The target is a bacterial anti-sigma factor antagonist.

Target sequence: MEINITQKDNLQIATIKGDIDSSVASEVTETIVPLVTENAKIILDMTEVEYMSSAGLRILLSTHRQATAKEAKLILVGLSEDIKDTMSVTGFLDFFTVSDSIDDAKKQLEG

Starting minibinder: HEEEEEEEEEEERRREEIKRALRREVSKAKSPLEIAEAIRRYTREVARDYGDEELALLVAEYGADYLDVKDIRRERRRRRQ

Computed backbone of the complex, before any changes:
Amino acid sequence: MEINITQKDNLQIATIKGDIDSSVASEVTETIVPLVTENAKIILDMTEVEYMSSAGLRILLSTHRQATAKEAKLILVGLSEDIKDTMSVTGFLDFFTVSDSIDDAKKQLEG
Amino acid sequence: HEEEEEEEEEEERRREEIKRALRREVSKAKSPLEIAEAIRRYTREVARDYGDEELALLVAEYGADYLDVKDIRRERRRRRQ
């Protein structure tokens, strides 16, 4: 599992590659939570994430809660159909803004 | 001061009530998929009844601990066939 951060202006893009499970939960949290600053614009690119455990789901929910508290915006990009299905069944998907591509996510953040 | 302490105690009491209620709803479920559906249902009830999205989000966070994503995905595939 790898995470790469790209920053351009006030936009931060975190690209995750690989599976997200409890073994990497601390690394994911420690990398993406610091991006959640006041009025931040954050794209979480999950295009190369095939599997996400309940630990991963909890990280997304916690990150969203923290983003809301800071009036930051968080968009999830490239969720696989299996991940979307699990998020839909649990009701978690309703909390998030999702996009199919980084370009679409950028347009949403611009208004 | 005492007013701030009372507010914190009330918030803690509500969070514990929500945890207990969520545990009760999950305990009625008979499969991994039913657990997921119970979490969805209770989360939406909390959002509607309290008008409080942050509280609903806390329910979802607590609910995540009950989930087995691999079993949910396996069960969903069987039902589609």

Every structure and every change in binding described here is a computed prediction, not a measurement.

The first mutant pairs Asp65Lys with Arg77Lys, and predicted affinity holds about level. In the starting binder, Asp65 forms a salt bridge with the target's Arg58, and Arg77 forms one with the target's Asp82. Lys65, now carrying the same charge as its neighbor, only grazes Arg58, while Lys77 finds no lasting partner. Neither bridge seems essential, and the starting design remains the incumbent.

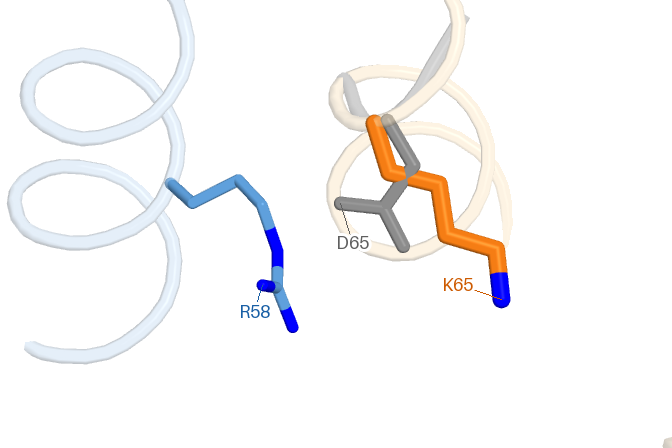
Asp65Lys beside the target's Arg58, with the old side chain in gray, the new one in orange and target residues in blue. In every panel, a dashed line is a polar contact in that particular model; a bond that most other predictions lack is treated as absent in the text.

Glu37Tyr, in the binder's second helix, is favored by the calculation. The glutamate hardly reaches the target's Val89, whereas the tyrosine packs against it. An aromatic ring is a more natural cover for a greasy valine than a carboxylate, which probably explains the gain. Nearby, binder Ala36 also comes to rest on Val89, and binder Arg40 adds a hydrogen bond to the target backbone at Ser88. This mutant becomes the incumbent, so Tyr37 is carried forward.

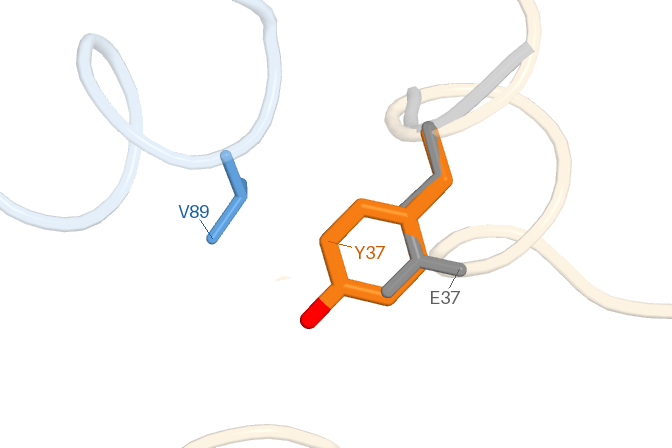
Glu37Tyr and the target's Val89.

Lys70Arg leaves predicted affinity essentially unchanged. Both side chains lie against the target's Tyr51 from the binder's fourth helix. Each is long, flexible and positive, and either seems able to do the job. Lys70 stays.

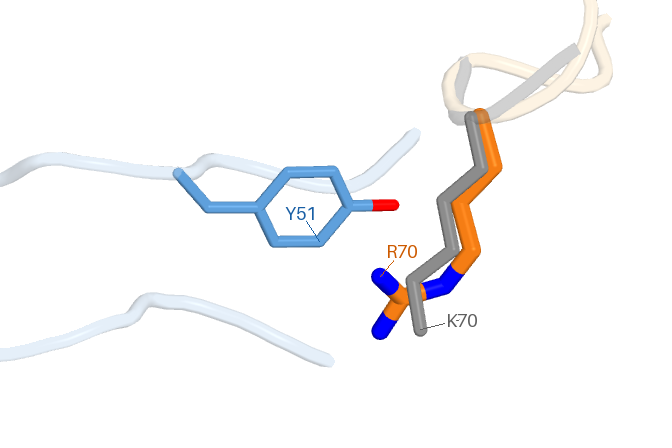
Lys70Arg and the target's Tyr51.

With Leu57Ile and Ala60Thr together in the third helix, predicted affinity falls. Binder Leu57 spans the target's Leu61, His64, Arg65 and Phe95, but isoleucine keeps only Phe95. Thr60 retains the alanine's contacts with target Leu61, Phe92 and Phe95, although it brings a hydroxyl into nonpolar surroundings. Elsewhere, a new hydrogen bond links binder Glu53 to target His64, but the backbone hydrogen bond between binder Arg40 and target Thr90 disappears. Both new side chains branch close to the backbone and may fit this patch poorly; their effects cannot be separated here.

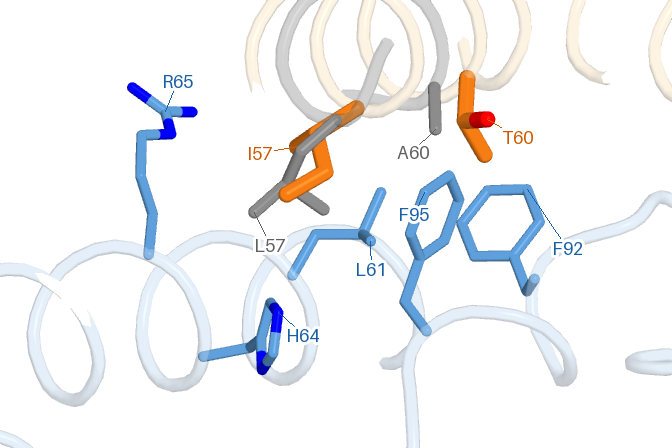
Leu57Ile and Ala60Thr with the target's Leu61, His64, Arg65, Phe92 and Phe95.

Predicted affinity drops sharply for the mutant carrying Ile39Tyr and Arg76Leu. Binder Ile39 packs on the target's Phe92, and the larger tyrosine touches Thr90 as well. Leu76 still lies against target Asp85 and Val89 but cannot make the arginine's salt bridge to Asp85. The binder also loses Ala36's contact with target Thr90 and Arg40's backbone bond to it. Crowding near Thr90, a lost charge pair, or both could be responsible, and neither substitution is kept.

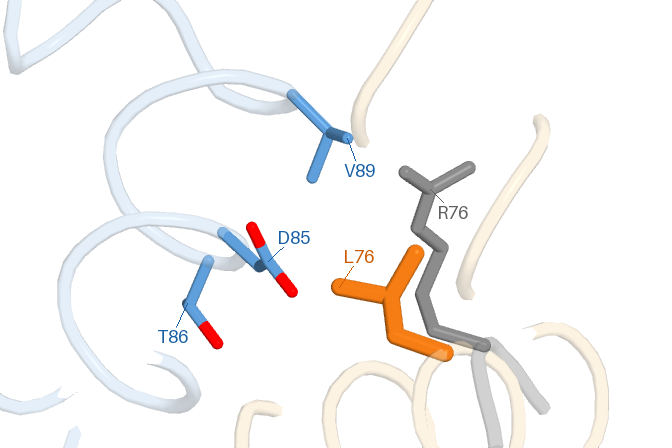
Arg76Leu with the target's Asp85, Thr86 and Val89.

The calculation also strongly disfavors Ala36Val combined with Arg44Trp. Val36 touches the same target residues as the alanine, Val89 and Thr90, but Trp44 gives up the arginine's salt bridge to target Asp94 and makes no stable contact in return. Although some new contacts form, binder Leu33 and Tyr37 both come off Val89, and Arg40 loses its bond to target Ser88. Extra bulk at position 36 may push the helix out of place, though the missing salt bridge could matter as much.

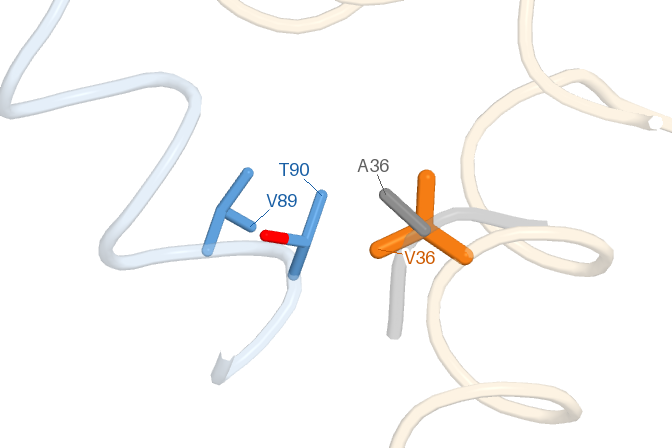
Ala36Val with the target's Val89 and Thr90.

Arg73Pro lowers predicted affinity. In the incumbent, this arginine hydrogen-bonds to the backbone of target Glu50, packs on Tyr51 and forms a salt bridge with Asp82. Proline does none of that and merely brushes the target's Asp85. It also lacks the backbone NH that a helix needs, so it may distort the fourth helix. That would fit binder Val69 leaving Tyr51, and binder Glu75 and Arg78 turning up near Asp85, where the glutamate faces a like charge.

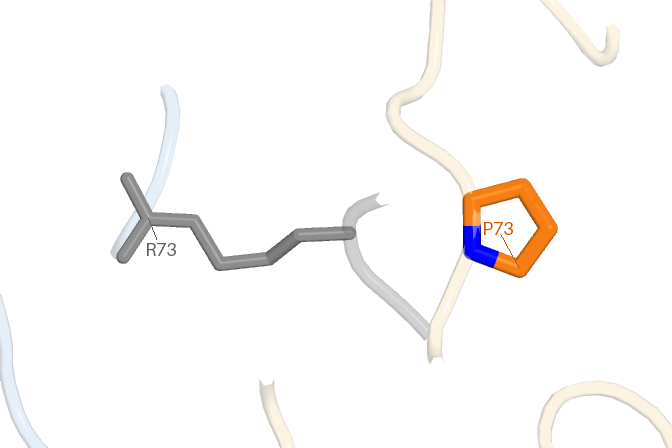
Arg73Pro, with the old binder laid onto the new pose and no target residue close enough to be drawn.

Leu58Lys makes no appreciable difference to predicted affinity. The binder's leucine has no persistent target contact in the incumbent, and the lysine packs against the target's Arg65. Any benefit of that contact may be offset by placing positive charges together. The incumbent stands.

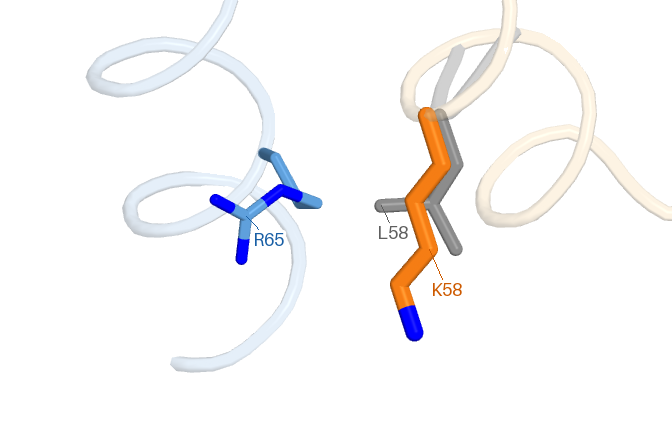
Leu58Lys and the target's Arg65.

A mutant with Tyr37Met and Arg73Tyr is disfavored by the calculation. Methionine makes only glancing contact with the target's Val89, where the tyrosine packed, and binder Arg76 slips off that valine too. Tyr73 preserves packing on target Tyr51 and Asp82, but not the salt bridge or the hydrogen bond to Glu50. Each substitution removes a plausibly useful interaction, so the decline cannot be assigned to either alone.

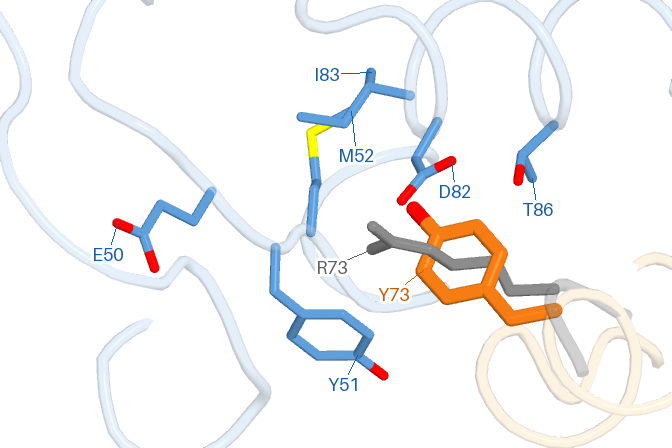
Arg73Tyr among the target's Glu50, Tyr51, Met52, Asp82, Ile83 and Thr86.

For Glu53Asp, the calculation shows no real preference. The binder's glutamate rests on the target's Phe95, and aspartate, shorter by a methylene, scarcely reaches it. This contact between an acidic side chain and an aromatic ring apparently contributes little. Glu53 is retained.

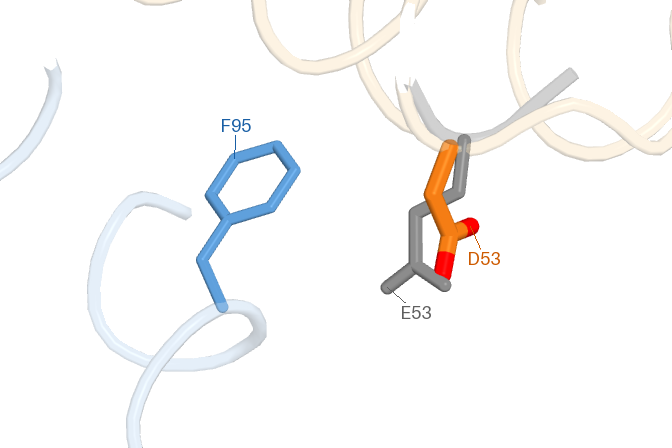
Glu53Asp and the target's Phe95.

Predicted affinity falls with Leu57Phe. The ring still meets the target's His64, Arg65 and Phe95, but loses the leucine's contact with target Leu61, and binder Glu61 stops packing on Arg65. Both losses also appeared in the mutant containing isoleucine here. The site therefore seems to select for leucine's shape, with hydrophobicity alone being insufficient.

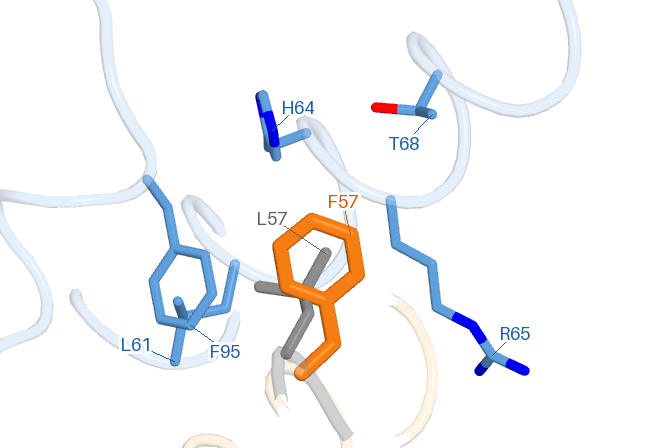
Leu57Phe with the target's Leu61, His64, Arg65, Thr68 and Phe95.

Introducing Ala56Trp and Asp65Trp together brings a steep fall in predicted affinity. In the incumbent, Ala56 sits against the target's Phe95 and Asp65 pairs with the target's Arg58. The mutant cannot be placed reliably on the target, so its contacts are unknown. Lysine was tolerated at position 65, which suggests that losing the salt bridge is not the whole story. The bulk of tryptophan at either site is a likelier cause.

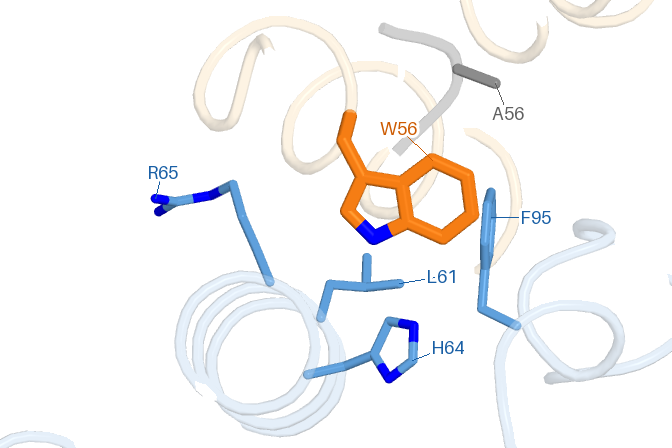
Ala56Trp, with the mutant laid onto the earlier design's pose, beside the target's Leu61, His64, Arg65 and Phe95.

Leu33Phe with Leu67Gln is likewise heavily disfavored by the calculation. Binder Leu33 normally touches target Val89, while Leu67, in the loop between the third and fourth helices, packs on target Thr90 and Phe92. Again the modelled arrangement is too uncertain to read new contacts from. A polar amide may be unwelcome against Phe92, or the larger ring may not fit by Val89. Both leucines stay.

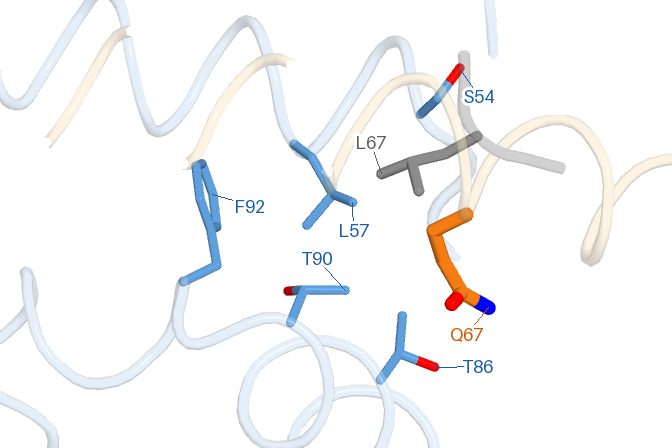
Leu67Gln with the target's Ser54, Leu57, Thr86, Thr90 and Phe92.

Under Arg73Gly, predicted affinity declines. With no side chain, this position loses its hold on the target's Glu50, Tyr51 and Asp82, and a new hydrogen bond from binder Glu53 to target His64 evidently does not compensate. Glycine, like proline, is a poor helix former. Still, the tyrosine-containing mutant also fared worse, and the loss common to every replacement is the arginine's salt bridge and hydrogen bond, making those a likely part of the explanation.

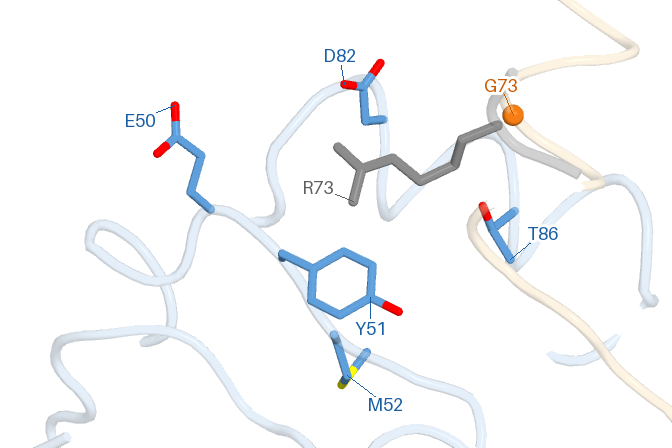
Arg73Gly with the target's Glu50, Tyr51, Met52, Asp82 and Thr86.

The combination of Leu58Tyr and Arg80Trp is roughly neutral for predicted affinity. Neither leucine nor tyrosine at binder position 58 engages the target consistently. Arg80, near the binder's C-terminus, bridges to target Asp82 and Asp85, while tryptophan has no settled contact. Those bridges seem dispensable, perhaps because the binder's other arginines serve the same acids. Neither substitution is adopted.

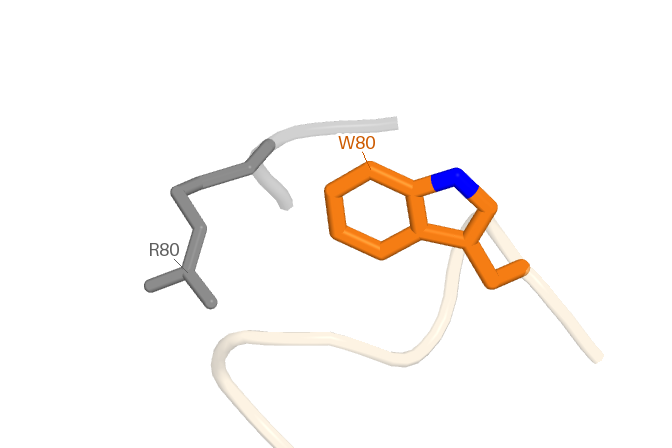
Arg80Trp, with the old binder laid onto the new pose and no target residue near enough to be drawn.

Predicted affinity rises with Ile18Val and Glu61Leu. Position 18, in the binder's first helix, stays clear of the target either way. Binder Glu61 had packed on target Leu61 and Arg65, forming a salt bridge with the latter. The new leucine packs on target Leu61 and Arg58, and its backbone hydrogen-bonds to Arg58. Meanwhile binder Glu54 takes over the salt bridge to Arg65, so the design appears to gain nonpolar packing without leaving that charge unpaired. The contacts point to position 61, but an indirect effect of Val18 cannot be excluded. Both substitutions enter the incumbent.

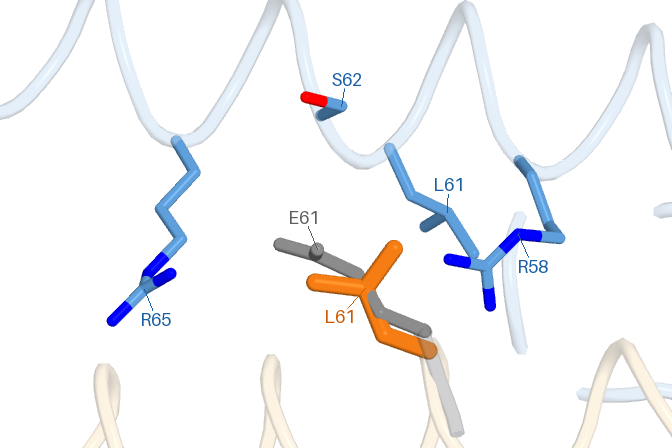
Glu61Leu with the target's Arg58, Leu61, Ser62 and Arg65.

That mutant is the best design overall. It carries Ile18Val, Glu37Tyr and Glu61Leu, has a confidently modelled interface, and is predicted to bind more tightly than the starting design.

Final sequence: HEEEEEEEEEEERRREEVKRALRREVSKAKSPLEIAYAIRRYTREVARDYGDEELALLVALYGADYLDVKDIRRERRRRRQ

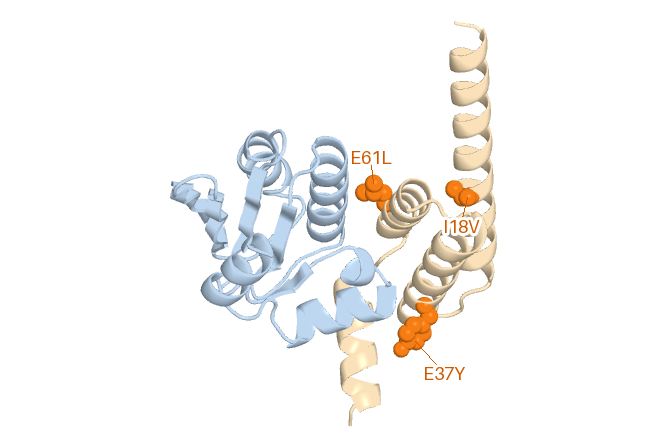
The whole final complex, with the target in pale blue, the binder in pale orange and side chains that differ from the start as orange spheres.

For this target, the predictions favor closely fitted nonpolar side chains over its Leu61, Val89, Thr90, Phe92 and Phe95. On the binder, the clearest preferences are tyrosine at 37 to cover Val89 and leucine at 57 to reach from the target's Leu61 to Phe95. Leucine at 61 also looks useful, with Glu54 attending to the target's Arg65. The best design keeps alanines at 36, 56 and 60, isoleucine at 39 and leucines at 33 and 67. Larger or more polar replacements there were disfavored, though always alongside another substitution.

Among the polar contacts, the predictions most clearly favor arginine at binder position 73, facing the target's Glu50, Tyr51 and Asp82. Arg44 and Arg76, opposite target Asp94 and Asp85, seem prudent to keep, as does the backbone bond from binder Arg40 to target Thr90. Binder positions 53, 58, 65, 70, 77 and 80 accepted at least some change with little predicted effect. What the calculations discourage is added bulk where the binder already fits snugly, a polar residue against the hydrophobic patch, and proline or glycine in place of the arginine that anchors the fourth helix.